# A minibinder for a bacterial CobQ/CobB/MinD/ParA domain protein

The binder covers a surface made largely of loops, where aromatic and aliphatic side chains lie among charged groups and exposed backbone. This surface belongs to a bacterial CobQ/CobB/MinD/ParA nucleotide binding domain-containing protein. All structures and binding outcomes described here are computed predictions, and none has been measured.

Target sequence: MKKITIVTGHYGTGKTNYSVNLALEAARTGEPVSIVDLDIVNPYFRTADFGRLFAEHGVTMITPDYANSNVDIPVLNFDLERIASDPGYLIVDVGGDDAGATALGRYAEAFSQYADCLDMLYVINCYRYLTKTPQEALTMMYEIEQASHMKHTGIVNNSNLGCETTVAHIESSLPFAQELARQADLPLLYTTYDDRLSPSGVGLHPVHVHVRPIWD

Starting minibinder, 92 residues: MRLVSRASFRIKGKLTAVIELYDNGELEIFVPKPSDLLEEMIEVAEKAFEYAKKNVKEGEEEIYYLEGPNARYEVISIKRDGISYNKIIKLN

In silico complex, binder last:
């Protein structure tokens, strides 16, 4: 795991749940972990639910500061030089729309200085109708890159149907993810699965569902 | 964007679509495989979303029926923390 991980993807791909899982995984190392909710329109981490979850696992939640005069664009309070030089991890969960990518772009110069210790991961869901082909998902990836002035370093296959997901759905997602990775010329890091499931094979990565509707 | 409502469709016992409504009015649509019934499912989902908004109270479960263009649908709706969840089953 790189010291800095930027997580992108459209709403509905499960990118925020993936970001939470990544932060909790990093916290198991015992090193300091910070997670940032860079979603100008729809911040997820403000609730007491996530505050307690992160505190219990030693994850520091960095919240946007709207107290400055620029109330439409949050000010992020993190120190990239310290994070890059000291033990610890930073996870940046980017909002799943053009506004989130644009907000990320305000930090592109700062992040460019830490490319050696930074991953920018594109989270996909092949069952999402508006990106039902690898080419549609790729087009969206490039739109994020254009708005953020940054380039992705890898792809995470988080294809799912929420609580309706079966092992067969996970297995059926692999051709899509492999073809997208090939077209993007990027590594496919792994395929995630809800840890209630028991798929077999290589390149699988368990996730726990923390970010979901209450009905379960 | 915040999730307002979710619909999951089963046709002949198979999950056929998941349709989500967000607070900006946008829909997100998920299909395990292509379906000729997608437009019909969207129409029925929007009816279920509106019904649940008006009629299903927080913490309650309601079972009711909706007419689609070509079929009747059974809907099981529950509302939790202001989000409605609708399981929709095509009857014919």
């Amino acid at each position: 795991m790189k010291k800095i991980t930027i997580v992108t993807g459209h709403y509905g791909t499960g990118k925020t749940n993936y970001s939470v899982n990544l932060a909790l995984e990093a916290a198991r190392t015992g090193e300091p972990v910070s997670i940032v909710d860079l979603d100008i329109v729809n911040p997820y981490f403000r609730t007491a639910d996530f505050g307690r979850l992160f505190a219990e696992h030693g994850v520091t939640m960095i919240t946007p500061d709207y107290a400055n005069s620029n109330v439409d664009i949050p000010v992020l309070n993190f120190d990239l030089e310290r994070i890059a030089s000291d033990p610890g991890y930073l996870i940046v969960d980017v909002g799943g729309d053009d506004a989130g990518a644009t907000a990320l772009g305000r930090y592109a110069e700062a992040f460019s200085q830490y490319a050696d210790c930074l991953d920018m991961l594109y989270v996909i869901n092949c069952y999402r109708y508006l990106t039902k082909t690898p080419q549609e998902a790729l087009t969206m990836m490039y739109e994020i890159e254009q708005a953020s002035h940054m380039k992705h370093t890898g792809i995470v296959n988080n294809s799912n149907l929420g609580c309706e997901t079966t092992v067969a759905h996970i297995e059926s997602s692999l051709p899509f993810a492999q073809e997208l990775a090939r077209q993007a010329d990027l590594p496919l890091l792994y395929t995630t699965y809800d840890d209630r499931l028991s798929p077999s094979g290589v390149g699988l990565h368990p996730v726990h569902v923390h970010v979901r509707p209450i009905w379960d | 964007m915040r999730l307002v409502s979710r619909a999951s469709f089963r046709i002949k016992g198979k999950l056929t679509a998941v349709i989500e409504l967000y607070d900006n009015g946008e829909l997100e649509i998920f299909v395990p495989k292509p379906s000729d019934l997608l437009e019909e499912m969207i129409e029925v989902a929007e009816k279920a979303f509106e019904y649940a908004k008006k009629n299903v109270k927080e913490g309650e479960e309601e079972i009711y029926y909706l007419e689609g263009p070509n079929a009747r649908y059974e809907v099981i709706s529950i509302k939790r923390d202001g989000i409605s969840y609708n399981k929709i089953i095509k009857l014919n």

In the starting model, the binder's third strand and the following loop form backbone hydrogen bonds with target Tyr127 and Tyr129, while its fifth and sixth strands meet target Trp215. Each trial makes one mutation in the incumbent, the best binder design so far.

(1) If Arg2 is changed to Glu, predicted binding is poorer, and the starting design remains the incumbent. This loop arginine has no steady partner on the target, yet the glutamate variant cannot be placed with confidence. The charge reversal may be unfavorable, but no particular lost contact explains the result.

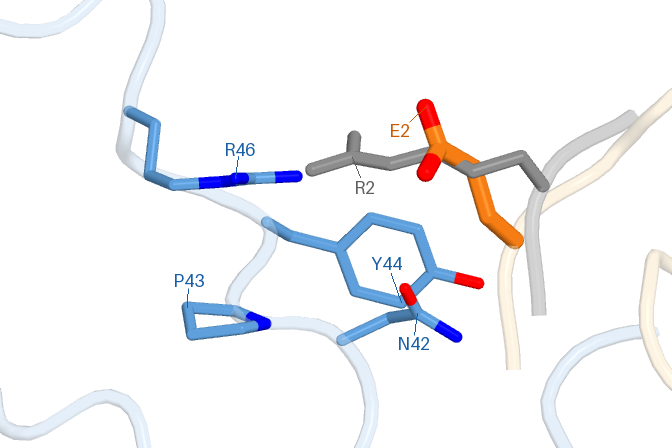
Arg2 to Glu is shown near target Asn42, Tyr44 and Arg46, with the old side chain gray, the new one orange and target residues blue. Only one of the repeated predictions is pictured each time, with dashes for its possible hydrogen bonds; some don't hold up in repeat predictions, and the text doesn't count them.

(2) Put simply, Phe30 to Tyr is predicted to make the binder stick less tightly, and it is discarded. From the third strand, phenylalanine nestles against target Gly12, Asn125, Tyr127 and Arg128. Tyrosine gives no reliable model of the complex. Its added hydroxyl may lack either room or a hydrogen-bonding partner in this site.

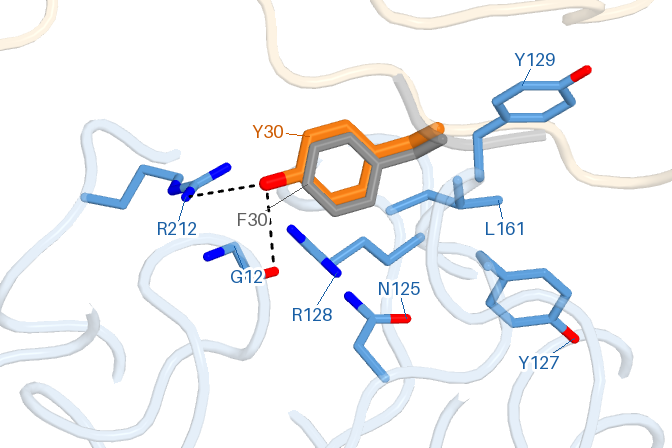
Phe30 to Tyr is shown among target Gly12, Asn125, Tyr127 and Arg128.

(3) Taken on its own, Glu61 to Lys appears to favor predicted binding greatly, and the variant becomes the incumbent. Neither side chain at this fourth-strand position steadily touches the target. Elsewhere, binder Met1 gains a backbone hydrogen bond to target Asp39 and packing against target Val41, while binder Tyr22 meets target Tyr11. The benefit is presumably indirect, perhaps arising from the change in overall charge.

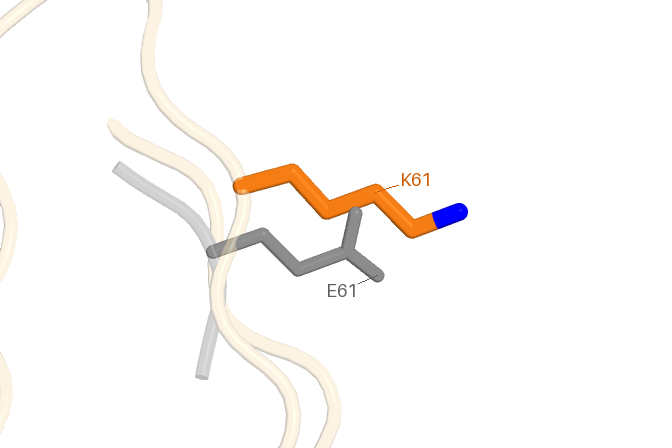
Glu61 to Lys is shown with no target residue near enough to draw.

(4) In the modelled complex, the Arg10 to Trp variant binds more favorably than the incumbent and replaces it. Arginine on the first strand forms a salt bridge with target Glu164. Tryptophan instead lies against that glutamate, and binder Arg6 takes over the salt bridge. The interface thus seems to gain a broad packing surface while keeping a charge pair.

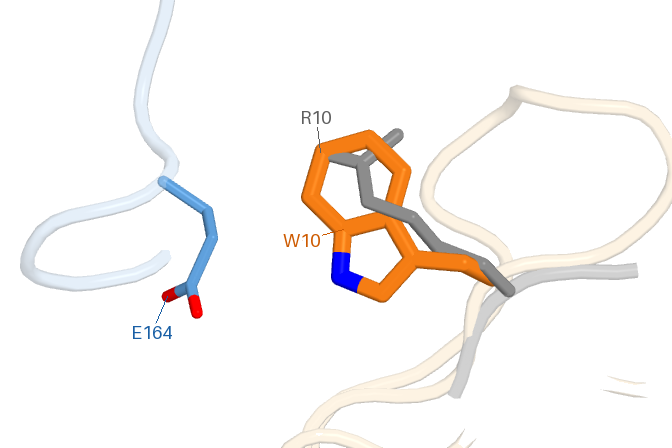
Arg10 to Trp is shown beside target Glu164.

(5) If Gly68 is changed to Ala, binding is expected to be comparable, and the incumbent stays. This loop position has no lasting contact with the target in either form, so the added methyl group has no evident role in recognition.

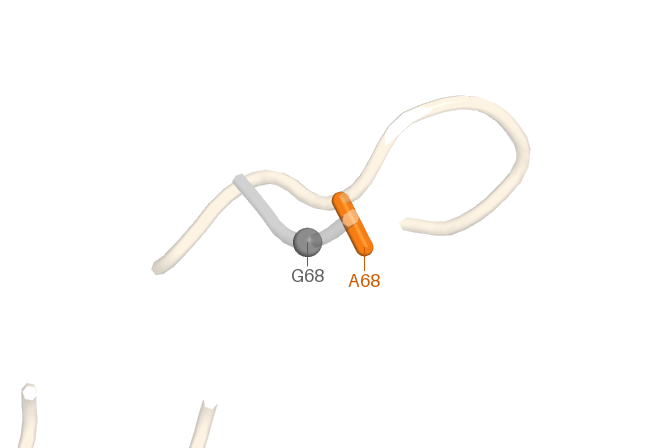
Gly68 to Ala is shown with no target residue close enough to include.

(6) Glu28 to Asp is predicted to make the binder stick far less tightly, and it is dropped. The third-strand glutamate rests against target Tyr11 and forms a salt bridge with target Arg128. Aspartate, one methylene shorter, keeps the bridge but trades the Tyr11 contact for packing on Arg128 and a hydrogen bond to target His10. Binder Met1 loses its hold on target Asp39 and Val41, and binder Asn24 loses its hydrogen bond to target Tyr11. Keeping the bridge with a shorter reach may pull nearby contacts out of place.

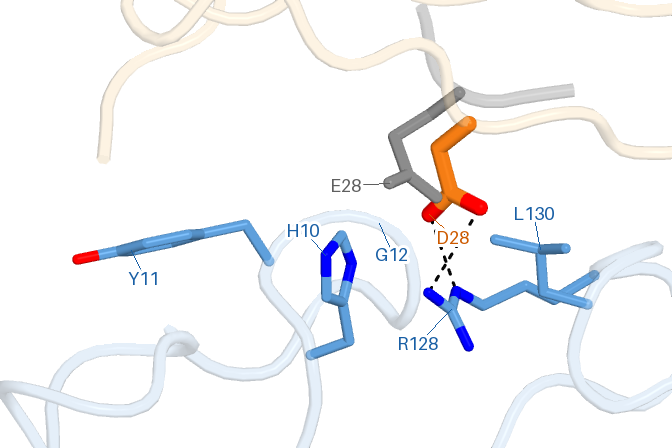
Glu28 to Asp is shown with target His10, Tyr11 and Arg128.

(7) By itself, Ile29 to Tyr appears to disfavor modelled binding strongly, so isoleucine stays. Both residues pair the third strand's backbone with target Tyr129 and pack against that residue. New contacts even appear, from binder Arg2, Asp23 and Ile78 to target Tyr44, Asn42 and Ile214, respectively. The contacts do not explain the loss, although the larger ring may alter how the binder sits.

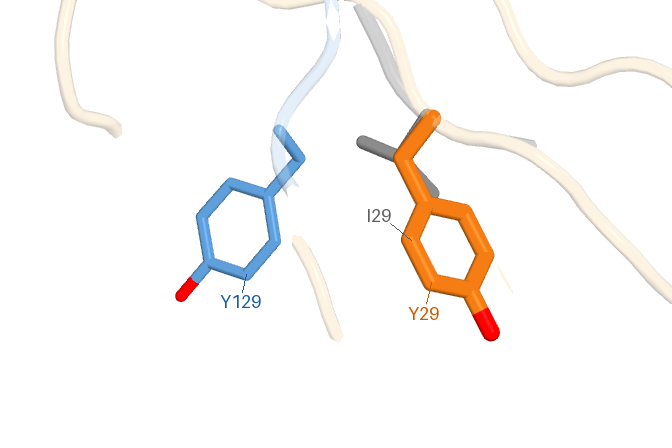
Ile29 to Tyr is shown beside target Tyr129.

(8) In the computed complex, the Ile78 to Trp variant binds less favorably than the incumbent and is set aside. Either side chain reaches target Trp215 from the fifth strand. With tryptophan, binder Leu3, Glu20 and Tyr22 engage target Arg212, but binder Met1, Ile76 and Tyr85 lose their packing on target Val41, Trp215 and Pro213, respectively. The bulky ring probably displaces neighbors that already fit.

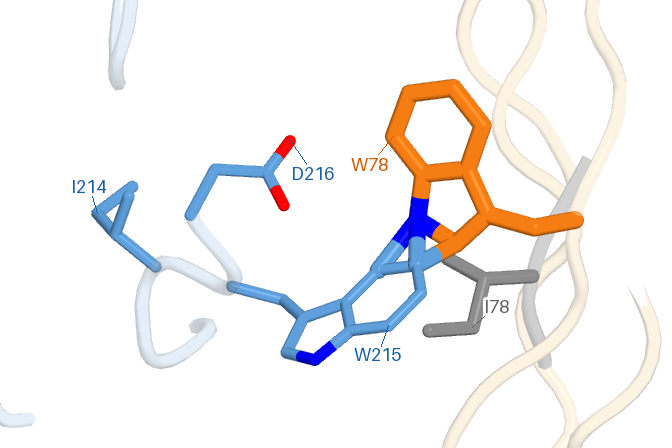
Ile78 to Trp is shown with target Ile214, Trp215 and Asp216.

(9) If Ser8 is changed to Glu, predicted binding is far poorer, and serine is retained. Its small hydroxyl side chain, on the first strand, sits where the binder forms a hydrogen bond with target Glu164. The variant has no dependable bound arrangement, plausibly because it puts a longer, negatively charged side chain beside the target's own carboxylate.

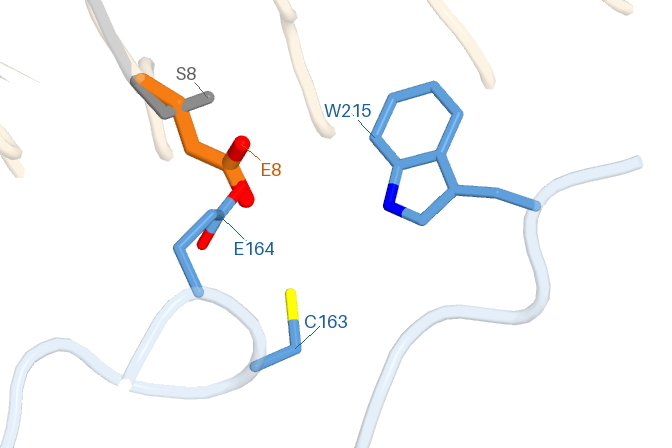
Ser8 to Glu is laid onto the earlier design's pose near target Cys163, Glu164 and Trp215.

(10) In short, Glu28 to Ala is expected to loosen binding, and it is not kept. Alanine still touches target Tyr11 but cannot form the salt bridge with target Arg128. Binder Glu26 and Leu27 gain contacts with that tyrosine, whereas binder Asn24 loses its hydrogen bond to it and binder Met1 leaves target Val41. Since aspartate also fares poorly here, both the charge and the length of glutamate seem to matter.

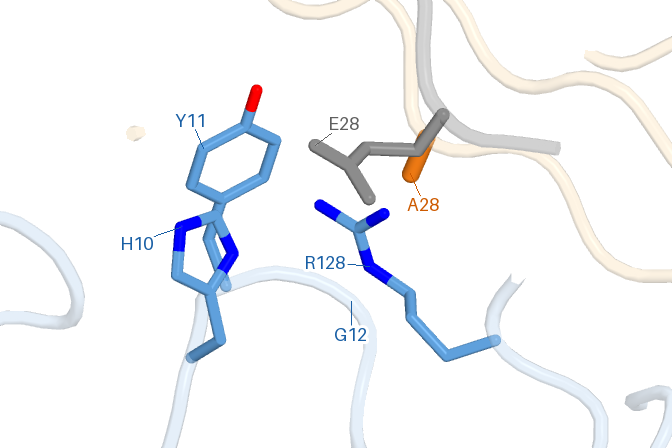
Glu28 to Ala is shown with target His10, Tyr11, Gly12 and Arg128.

(11) Taken alone, Leu15 to Tyr appears to weaken predicted binding greatly, and the incumbent stands. The second-strand leucine lies against target Leu161 and Glu164. Tyrosine keeps both contacts and adds a hydrogen bond to the Leu161 backbone, while binder Arg2 meets target Tyr44. However, target Glu164 loses its salt bridge with binder Arg6 and its hydrogen bond with binder Ser8, which probably outweighs the gains.

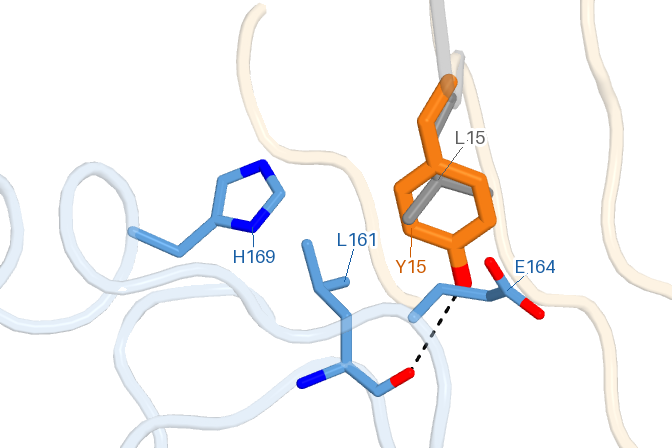
Leu15 to Tyr is shown near target Leu161, Glu164 and His169.

(12) In the modelled complex, the Arg80 to Gln variant binds more favorably and becomes the incumbent. Arginine on the fifth strand only grazes target Ile214. Glutamine forms hydrogen bonds with the backbone of target Arg212 and Ile214 and rests against the intervening Pro213. Its neutral amide can both donate and accept hydrogen bonds, which likely suits this exposed stretch of main chain.

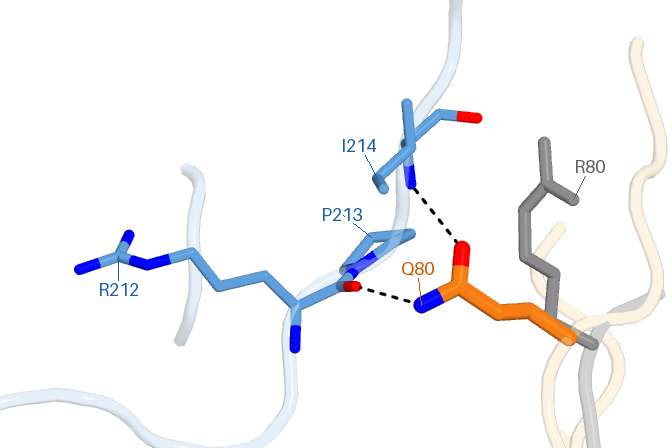
Arg80 to Gln is shown with target Arg212, Pro213 and Ile214.

(13) If Ile78 to Trp is made again, now alongside binder Gln80, binding is predicted to be poorer, and isoleucine stays. Isoleucine contacts target Pro213 and Trp215, whereas tryptophan finds no steady partner. Binder Ile76, Tyr85 and Lys87 also lose target Trp215. In both backgrounds, extra bulk seems to disturb a shared packing surface.

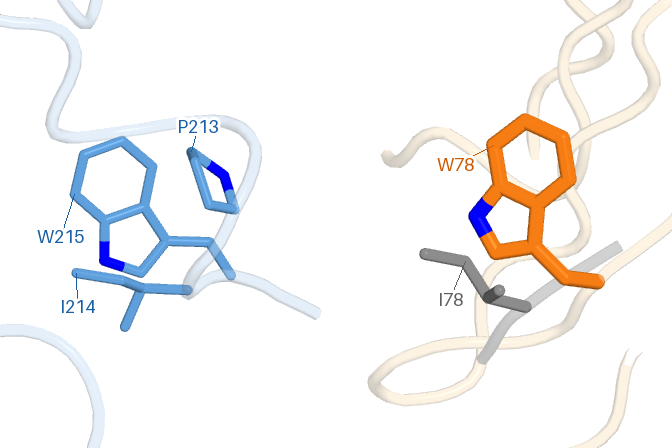
Ile78 to Trp is shown with target Pro213, Ile214 and Trp215.

(14) Put simply, Gln80 to Ile makes the modelled binder hold less tightly, so glutamine is kept. Isoleucine packs against target Val211 and Pro213, but its hydrocarbon side chain cannot hydrogen-bond to the backbone of target Arg212 and Ile214. Binder Trp10 gains a hydrogen bond to target Glu164 and binder Tyr85 reaches target Val211, apparently without making up for the lost amide.

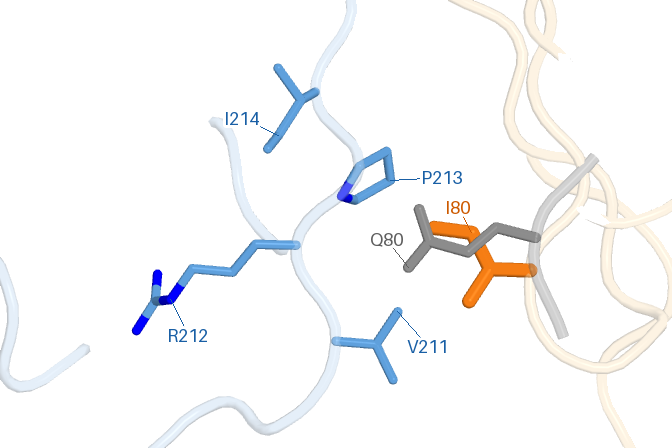
Gln80 to Ile is shown beside target Val211, Arg212, Pro213 and Ile214.

(15) On its own, Tyr22 to Val appears to disfavor computed binding, and it is discarded. Both side chains touch target Tyr11 from the second strand. With valine, however, binder Asn24 loses its hydrogen bond to that residue and binder Phe30 parts from target Asn125. The larger aromatic side chain may help keep these contacts aligned.

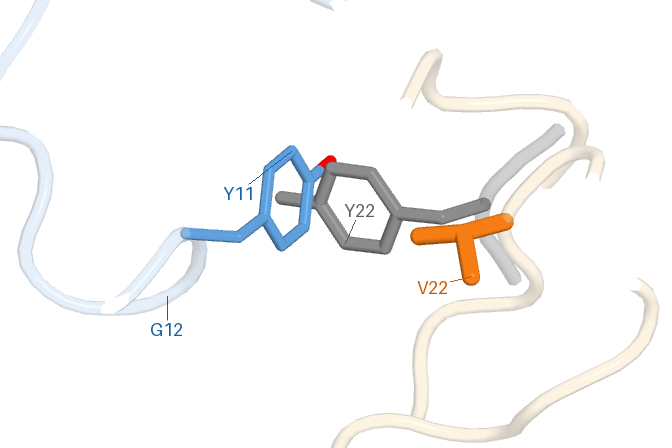
Tyr22 to Val is shown with target Tyr11 and Gly12.

(16) In the predicted complex, the Arg2 to Pro variant binds about as favorably as the incumbent, which stays. By now the loop arginine forms a salt bridge with target Asp49. Proline gives this up and settles against target Asn42 and Thr47, in what seems an even exchange. A positive charge therefore looks dispensable here, although glutamate fares worse in the starting design.

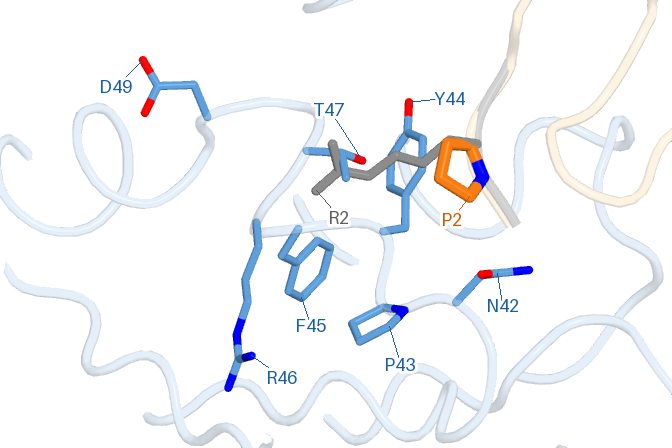
Arg2 to Pro is shown near target Asn42, Thr47 and Asp49.

(17) If Phe30 is changed to Trp, binding is expected to be poorer, and phenylalanine remains. Tryptophan keeps the contacts with target Gly12, Asn125, Tyr127 and Arg128 and also reaches target Thr13, while binder Glu28 gains a hydrogen bond to target Tyr11. These additions do not account for the decline. Together with the tyrosine result, it suggests a site sized for a plain phenyl ring.

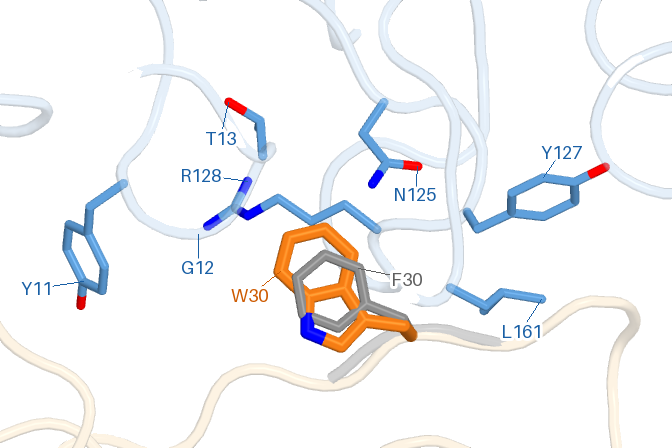
Phe30 to Trp is shown among target Gly12, Thr13, Asn125, Tyr127 and Arg128.

The best design overall is the incumbent from trial 12, which carries Glu61 to Lys, Arg10 to Trp and Arg80 to Gln. It is predicted to bind far better than the start, and its interface is modelled with confidence.

Final sequence: MRLVSRASFWIKGKLTAVIELYDNGELEIFVPKPSDLLEEMIEVAEKAFEYAKKNVKEGEKEIYYLEGPNARYEVISIKQDGISYNKIIKLN

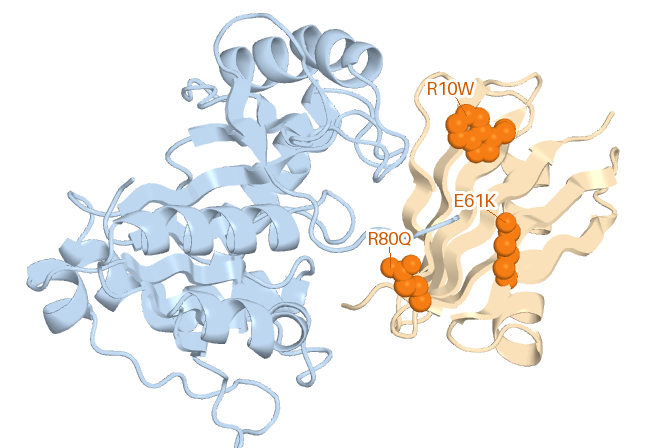
The final complex is shown with the target pale blue, the binder pale orange and the side chains that differ from the start as orange spheres.

For this target, the predictions favor a binder whose Ile29 and Val31 pair with the backbone of target Tyr129 and Tyr127. Alongside them, they prefer phenylalanine at binder position 30 and glutamate at 28, which spans target Tyr11 and Arg128, with binder Tyr22 also against that tyrosine. Around target Glu164, they favor the binder's small, polar Ser8, aromatic Trp10 and aliphatic Leu15. Target Trp215 is best served by the combined packing of binder Ile76, Ile78, Tyr85 and Lys87, with an amide at position 80 to bond to the nearby target backbone. Away from the interface, lysine is strongly preferred to glutamate at binder position 61.

The predictions disfavor larger aromatic side chains at binder positions 15, 29, 30 and 78, glutamate at 2 and 8, shorter side chains at 22 and 28, and isoleucine at 80. An added contact is best judged together with what happens to its neighbors, since several variants gain contacts and still bind less well in the models.